# A nanobody on the sheet and helix of RsfS

A tryptophan stands on a β-strand of the bacterial ribosomal silencing factor RsfS, where all three binding loops (CDRs) of a designed nanobody meet. The site extends across the sheet to flanking loops and a short helix.

Target: MNSTDLAHRISDIIFTKKGFNVLAIDLRNLVSFTDYFVICSADSDTQVKAIADQVDKVLSDEGIKCWHKEGLRALSWVLLDYVDVVVHIFKKESRDFYNLEKLWGDAPSEKMKDPLEKTAVKAK

Starting nanobody: DVQLVESGGGLVQPGGSLRLSCAASGFTDNMIIEGWFRQAPGKEREFIGAILVLIGKIFYAVSEKGRFTISRDNSKNTLYLQMNSLRPEDTAVYYCAADVFREERGTIDLYWGQGTLVTVSS

In silico complex, binder last:
């Protein structure tokens, strides 16, 4: 699975636990050793843990190992390192995350959409 | 708030080495990423490299040629830039910057140091 597919896979998993404001930041042309940040928000520390655990479980079942997991005790912010993709899960109620990438080289970003919403017909 | 203070700049001969420091103080508990930038006279600011503070993962700009090494001493809240084989084109003001998650605000706030001048001249 390439890093773009992994970033999208992680985003889909996040949505299954109702993560929101899911953003993929493409770093492939700007930095070495990391291809994407995937960033999302959750409403509570319990939801932060649920998202982190689900991403870890689903990817592990698919043979994809997490190299580093940090912040689990605090639960206000959790980081999962999948080498080419780094996942950040933040507890916040009203956060706009769109400017994070601007200061590190104007990295391209994609606001991810829930797959269930993508399959909805004429939903406008 | 968060303050970043660079030090270690100065005049150095071509081929020389220099180590820059960036001391962070204030509310630094949720520092996401901390990194080095530089700006030469008349040029745009250039990213050098950064560290994901929580896990210690270091990454460099793709243009970086391997002469510079980033490290961090988390017990001192200090980021380092080791510069080797310096050339006149490395002459610039070097800045550190950090993104900090402010949980009480629900924001990620960016902080810059004031910069330290490095001059490479024969």

None of these binders has been made or tested, so all structures and binding effects are computed predictions. Numbering is sequential along each chain and follows no antibody scheme. Each variant alters the incumbent, the best nanobody so far, and is compared with it.

## Around the target's Trp77

Variant 1 puts leucine in place of Ile32, leucine in place of Gly106 and asparagine in place of Thr107. In short, the prediction is far worse. The incumbent's Ile32 rests against target Trp77 and Phe90, its Gly106 grazes the target loop around Lys92, and its Thr107 has no steady partner. The variant cannot be placed confidently, so its contacts are unknown. Reshaping the aromatic contact or losing glycine's flexibility could be responsible.

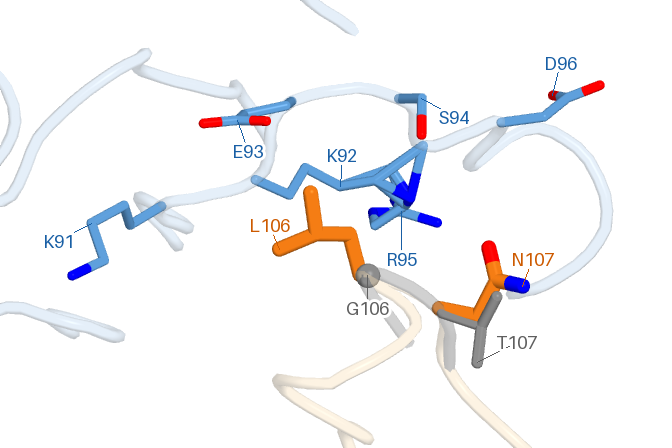
Leucine in place of Gly106 and asparagine in place of Thr107, overlaid on the incumbent's pose, with old side chains gray, new ones orange and target Lys91 to Asp96 blue. Here and below, any dashes link polar atoms that lie close in one sampled model; some don't hold up in repeat predictions, and the text doesn't count them.

Variant 2 has methionine in place of Ile32, tryptophan in place of Thr107 and phenylalanine in place of Leu110. This seems to hurt predicted binding greatly, and no reliable pose emerges. Binder Leu110 normally meets Leu103 on the target helix. All three replacements are hydrophobic, which suggests that a greasy side chain also needs a suitable shape.

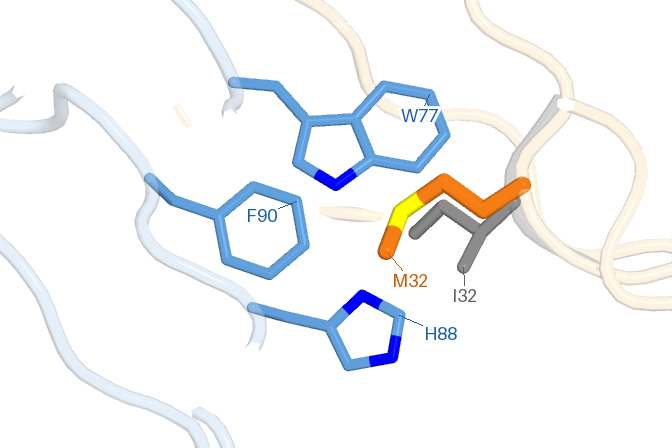
Methionine in place of Ile32, overlaid on the incumbent's pose beside target Trp77, His88 and Phe90.

With histidine in place of Leu52, valine in place of Phe101 and threonine in place of Leu110, variant 3 is predicted to bind far more loosely. Binder Leu52 covers target Phe37 and Val86, while binder Phe101 lies against target Trp77 and Phe90. The new arrangement is uncertain, but smaller or more polar residues probably cover these nonpolar surfaces poorly.

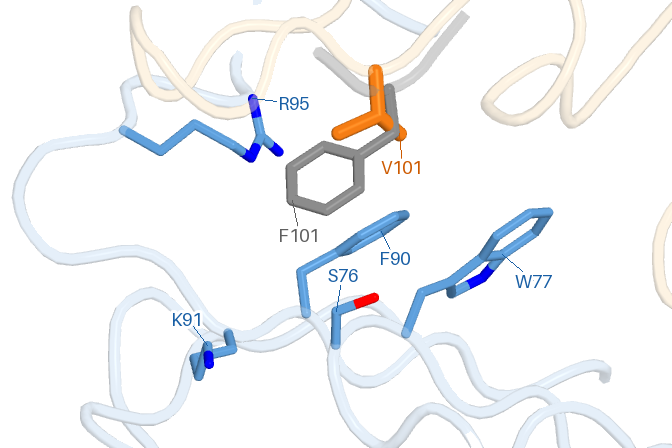
Valine in place of Phe101, overlaid on the incumbent's pose near target Ser76, Trp77 and Phe90.

Variant 4 puts tyrosine in place of Ala97, tryptophan in place of Glu103 and threonine in place of Gly106. The computed verdict is far worse, with no convincing placement. The incumbent's Glu103 touches target Ser76 and forms a salt bridge with target Lys91, which tryptophan cannot reproduce. Binder Ala97 has no steady target contact, though a large ring there might crowd the nanobody itself.

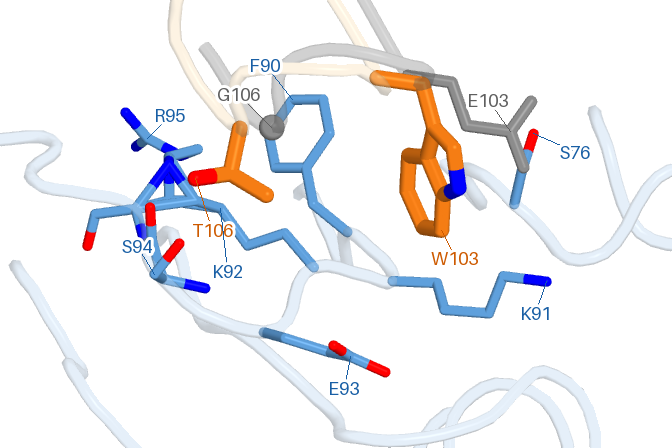
Threonine in place of Gly106 and tryptophan in place of Glu103, overlaid on the incumbent's pose near target Ser76, Lys91 and Lys92.

## CDR2 and the sheet around the target's Asp81

Variant 5 has leucine in place of Ile55, methionine in place of Ala97 and valine in place of Asp99. Modelled binding appears to suffer badly. Binder Ile55 sits among target His68, Glu70, Leu79 and Asp81, and binder Asp99 touches target Leu100. Leucine moves a branch point and valine removes a polar group, but without a trustworthy pose the contacts do not explain the loss.

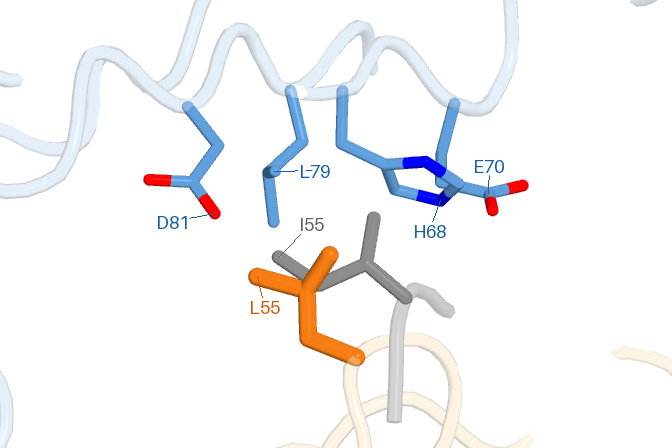
Leucine in place of Ile55, among target His68, Glu70, Leu79 and Asp81.

With tyrosine in place of Ile55, leucine in place of Phe59 and valine in place of Ile108, variant 6 is expected to hold RsfS far more loosely. The incumbent's Phe59 lies on target Val31 and Phe37, and its Ile108 nestles against target Phe90, Phe97 and Leu100. The variant's position is unresolved. Trimming both side chains may leave gaps, while tyrosine may be too bulky.

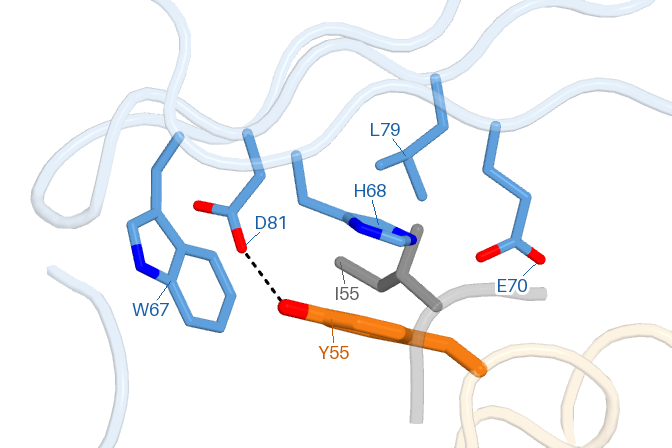
Tyrosine in place of Ile55, near target Trp67, His68 and Leu79.

Variant 7 puts aspartate in place of Lys57, glutamine in place of Gly106 and glutamate in place of Ile108. Summed up, the prediction is much worse, with no dependable complex. Binder Lys57 forms a salt bridge with target Asp81 and hydrogen bonds to the target's Thr34 and Val83 backbone. Aspartate would probably repel that acid, and the new glutamate would face a hydrophobic patch.

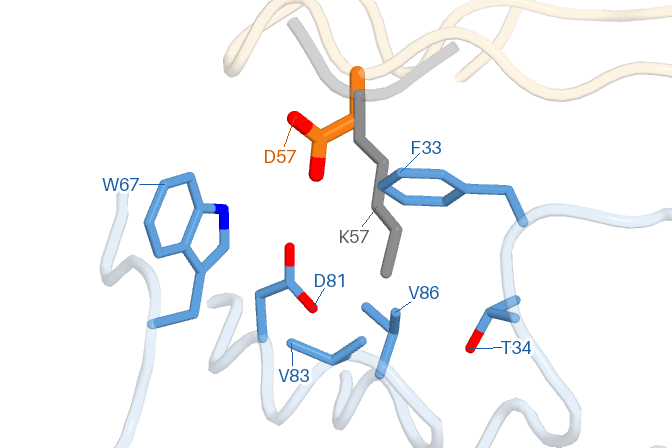
Aspartate in place of Lys57, near target Thr34, Asp81 and Val83.

Variant 8 has methionine in place of Ile32, tryptophan in place of Leu52 and aspartate in place of Ile108. The combination looks very harmful to predicted binding and yields no clear pose. All three original residues make nonpolar contacts. Tryptophan may overfill its space, and burying aspartate would mean stripping water from an unpaired charge.

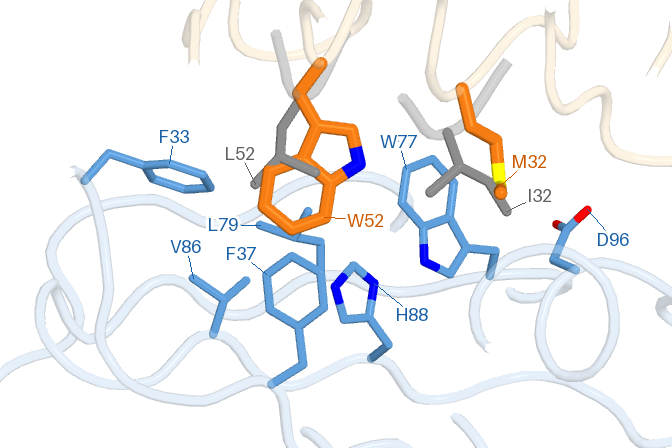
Tryptophan in place of Leu52 and methionine in place of Ile32, near target Phe37, Trp77 and Val86.

With tyrosine in place of Asn30, arginine in place of Lys57 and asparagine in place of Asp99, variant 9 is predicted to bind more tightly. It replaces the starting design as incumbent, carrying all three changes forward. Where binder Asn30 touched target Trp77, the tyrosine hydrogen bonds to target Ser76. Arginine keeps the salt bridge to target Asp81 and the bond to the target's Val83 backbone. It trades target Thr34 for the Phe33 backbone and also lies against target Trp67 and Val83, as suits its broad, flat charged group.

Binder Asn99 hydrogen bonds to the backbone of the target's own Asn99 and touches target Leu103 as well as Leu100. Nearby, the backbone of binder Ile108 gains a hydrogen bond to target Asn99, and binder Leu110 reaches target Asn99 and Lys102. Removing a charge may let CDR3 settle against the helix, although no single change can take the credit.

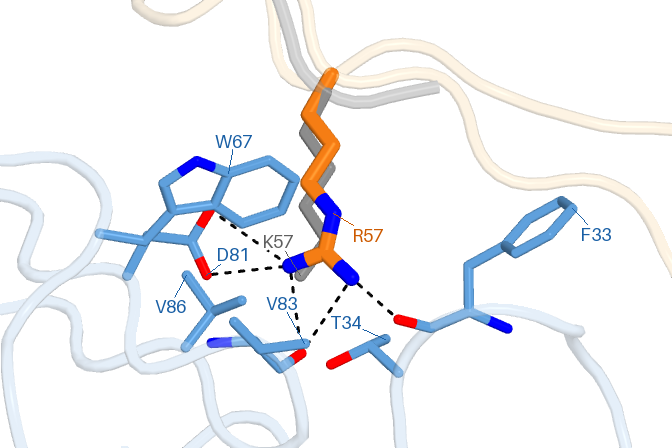
Arginine in place of Lys57, near target Phe33, Trp67, Asp81 and Val83.

## CDR3 and the target helix

Variant 10 puts threonine in place of Ile55, valine in place of Ala97 and glutamine in place of the binder's Asn99. The short answer is a far worse prediction, without a credible pose. Threonine offers the sheet less nonpolar surface, valine adds bulk where alanine just brushes target Leu103, and the longer glutamine may misplace the amide that bonds to the helix.

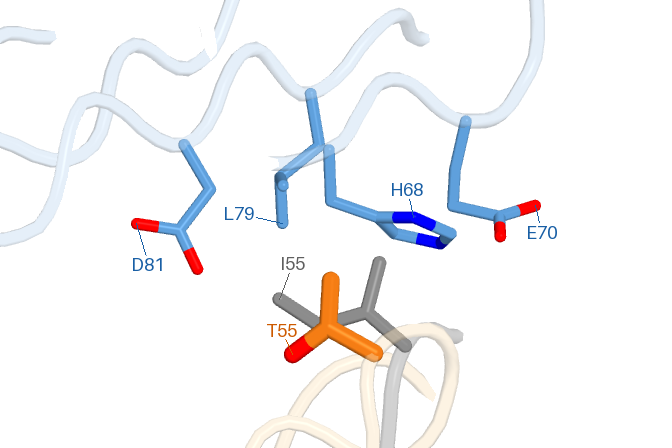
Threonine in place of Ile55, among target His68, Glu70, Leu79 and Asp81.

Variant 11 has phenylalanine in place of Tyr30, phenylalanine in place of Leu52 and aspartate in place of the binder's Asn99. This seems to damage computed binding severely, leaving the geometry undetermined. It removes the hydroxyl available to target Ser76, enlarges the residue facing target Phe37 and restores a charge beside the helix leucines. Any of these could contribute.

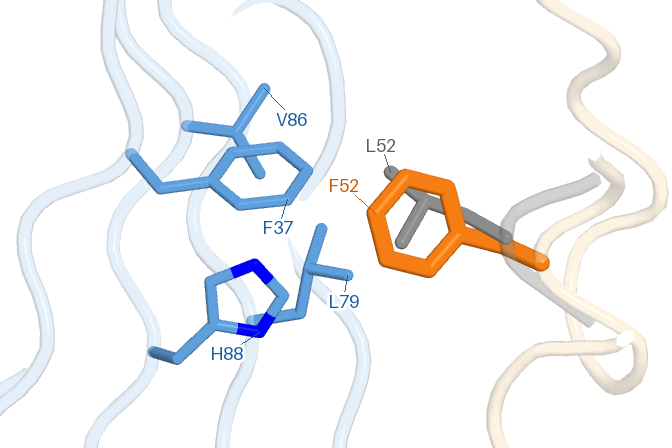
Phenylalanine in place of Leu52, near target Phe37, Leu79, Val86 and His88.

With glutamine in place of Glu34, aspartate in place of Arg102 and valine in place of Thr107, variant 12 is expected to bind more tightly. All three changes pass into the new incumbent. None of the old residues contacts the target steadily, and among the new ones only valine skims target Glu93. Direct contacts do not explain the gain, which might reflect loop shape or charge distribution.

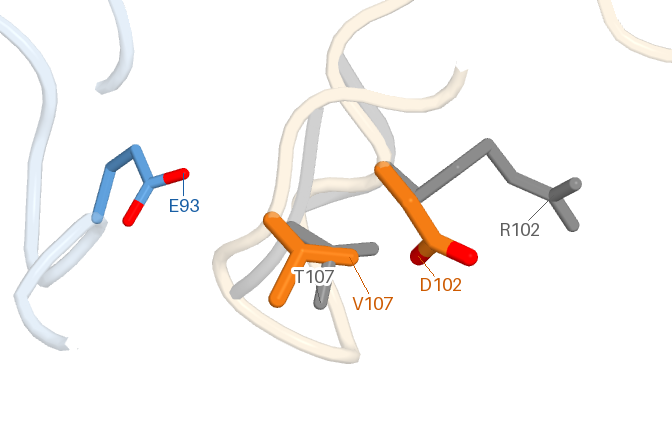
Valine in place of Thr107 and aspartate in place of Arg102, with target Glu93.

## Across sheet and helix

Variant 13 puts glutamine in place of Arg57, tyrosine in place of Phe101 and glutamate in place of Asp109. In brief, it is predicted to be far worse, and its placement is unreliable. Glutamine cannot keep the salt bridge to target Asp81, and tyrosine adds a hydroxyl near target Trp77 and Phe90. Binder Asp109 only grazes target Asn99, making that change a less obvious suspect.

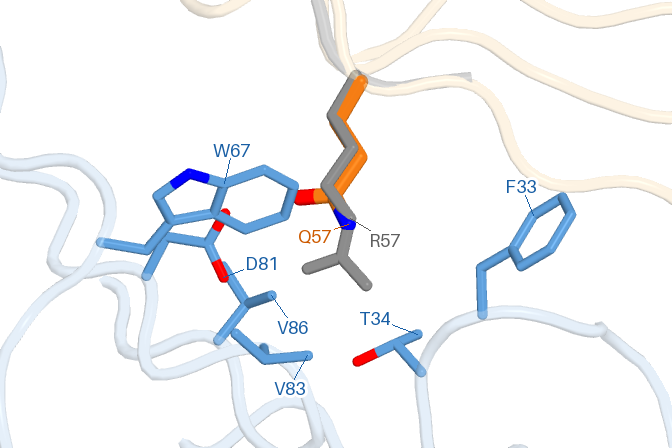
Glutamine in place of Arg57, overlaid on the incumbent's pose near target Phe33, Trp67 and Asp81.

Variant 14 has tyrosine in place of Ile33, aspartate in place of Ile55 and lysine in place of Gly106. These appear to weaken modelled binding sharply, and no settled pose results. The incumbent's Ile33 fits against target Phe37, Leu103 and Trp104, where tyrosine may lack room. Aspartate would face the like charges of target Glu70 and Asp81.

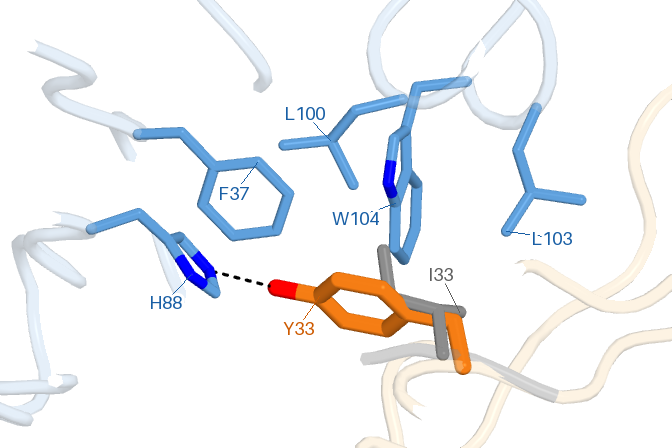
Tyrosine in place of Ile33, near target Phe37, Leu103 and Trp104.

With histidine in place of Leu54, tryptophan in place of Arg57 and isoleucine in place of Leu110, variant 15 is predicted to bind much more loosely. The incumbent's Leu54 leans on target Glu70 and Trp77. The new contacts are unknown, but tryptophan forfeits arginine's charge, and the other changes may disturb the fit on sheet and helix.

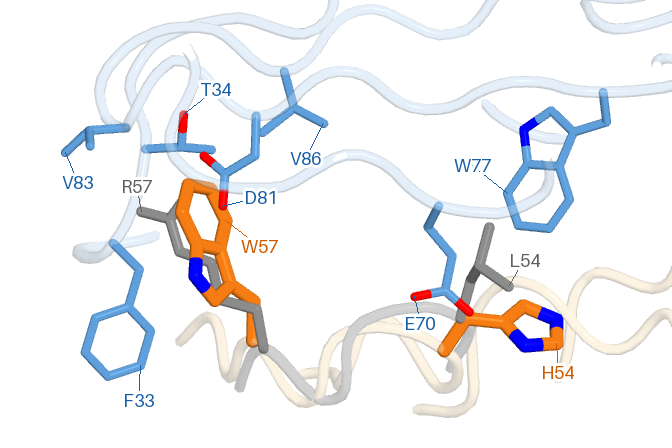
Tryptophan in place of Arg57 and histidine in place of Leu54, near target Glu70, Trp77 and Asp81.

Variant 16 puts glutamate in place of Ile32, tyrosine in place of Asp109 and aspartate in place of Leu110. The computed verdict is far worse, with no well-defined complex. Acids replace hydrophobic residues covering target Trp77, Phe90 and Leu103. Any attraction to target Lys102 is apparently too little to compensate.

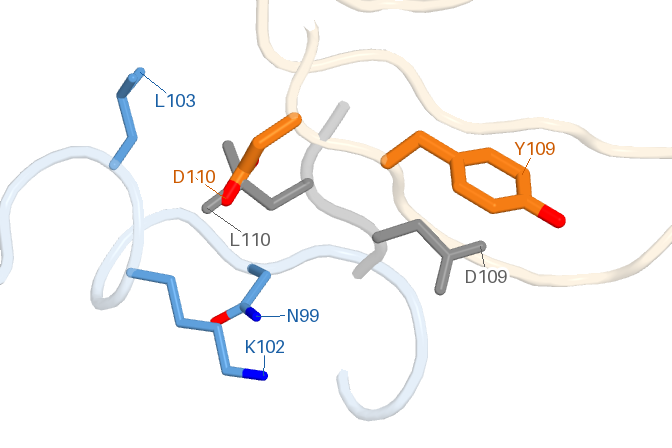
Aspartate in place of Leu110 and tyrosine in place of Asp109, beside target Asn99, Lys102 and Leu103.

## The whole interface

Variant 12 is the overall best, predicted to be far better than the start, with moderate confidence in its interface. Its changed residues are Tyr30, Gln34, Arg57, Asn99, Asp102 and Val107. In this model, target Ser76 hydrogen bonds to binder Glu103 rather than Tyr30, so the tyrosine's role is uncertain.

Final nanobody: DVQLVESGGGLVQPGGSLRLSCAASGFTDYMIIQGWFRQAPGKEREFIGAILVLIGRIFYAVSEKGRFTISRDNSKNTLYLQMNSLRPEDTAVYYCAANVFDEERGVIDLYWGQGTLVTVSS

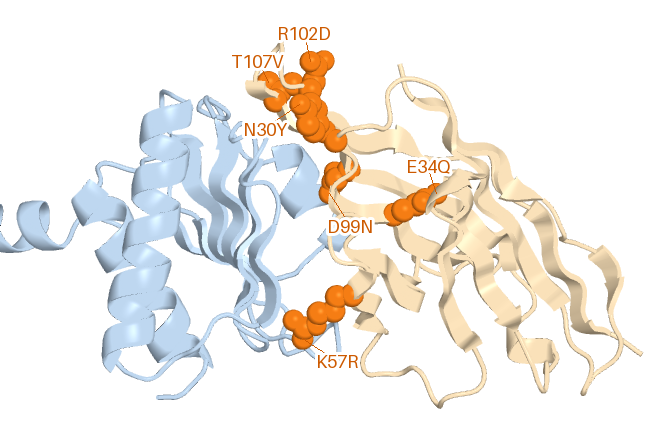
The final complex, with the target pale blue, the nanobody pale orange and side chains that differ from the start as orange spheres.

The predictions favor closely fitted hydrophobic side chains: binder Ile32 and Phe101 on target Trp77 and Phe90, binder Ile33 and Leu52 on target Phe37, binder Leu54 and Ile55 on the sheet, and binder Ile108 and Leu110 along the helix. Binder Tyr60 and Val62, never varied, add backbone hydrogen bonds to target Ser32 and Leu30.

Among polar residues, they favor a positive side chain at binder position 57 facing target Asp81, and a short neutral amide at binder position 99. They argue against acids on the hydrophobic patches or near target Asp81, and against resizing packed side chains. Because every change comes with others, these preferences remain inferences from combinations.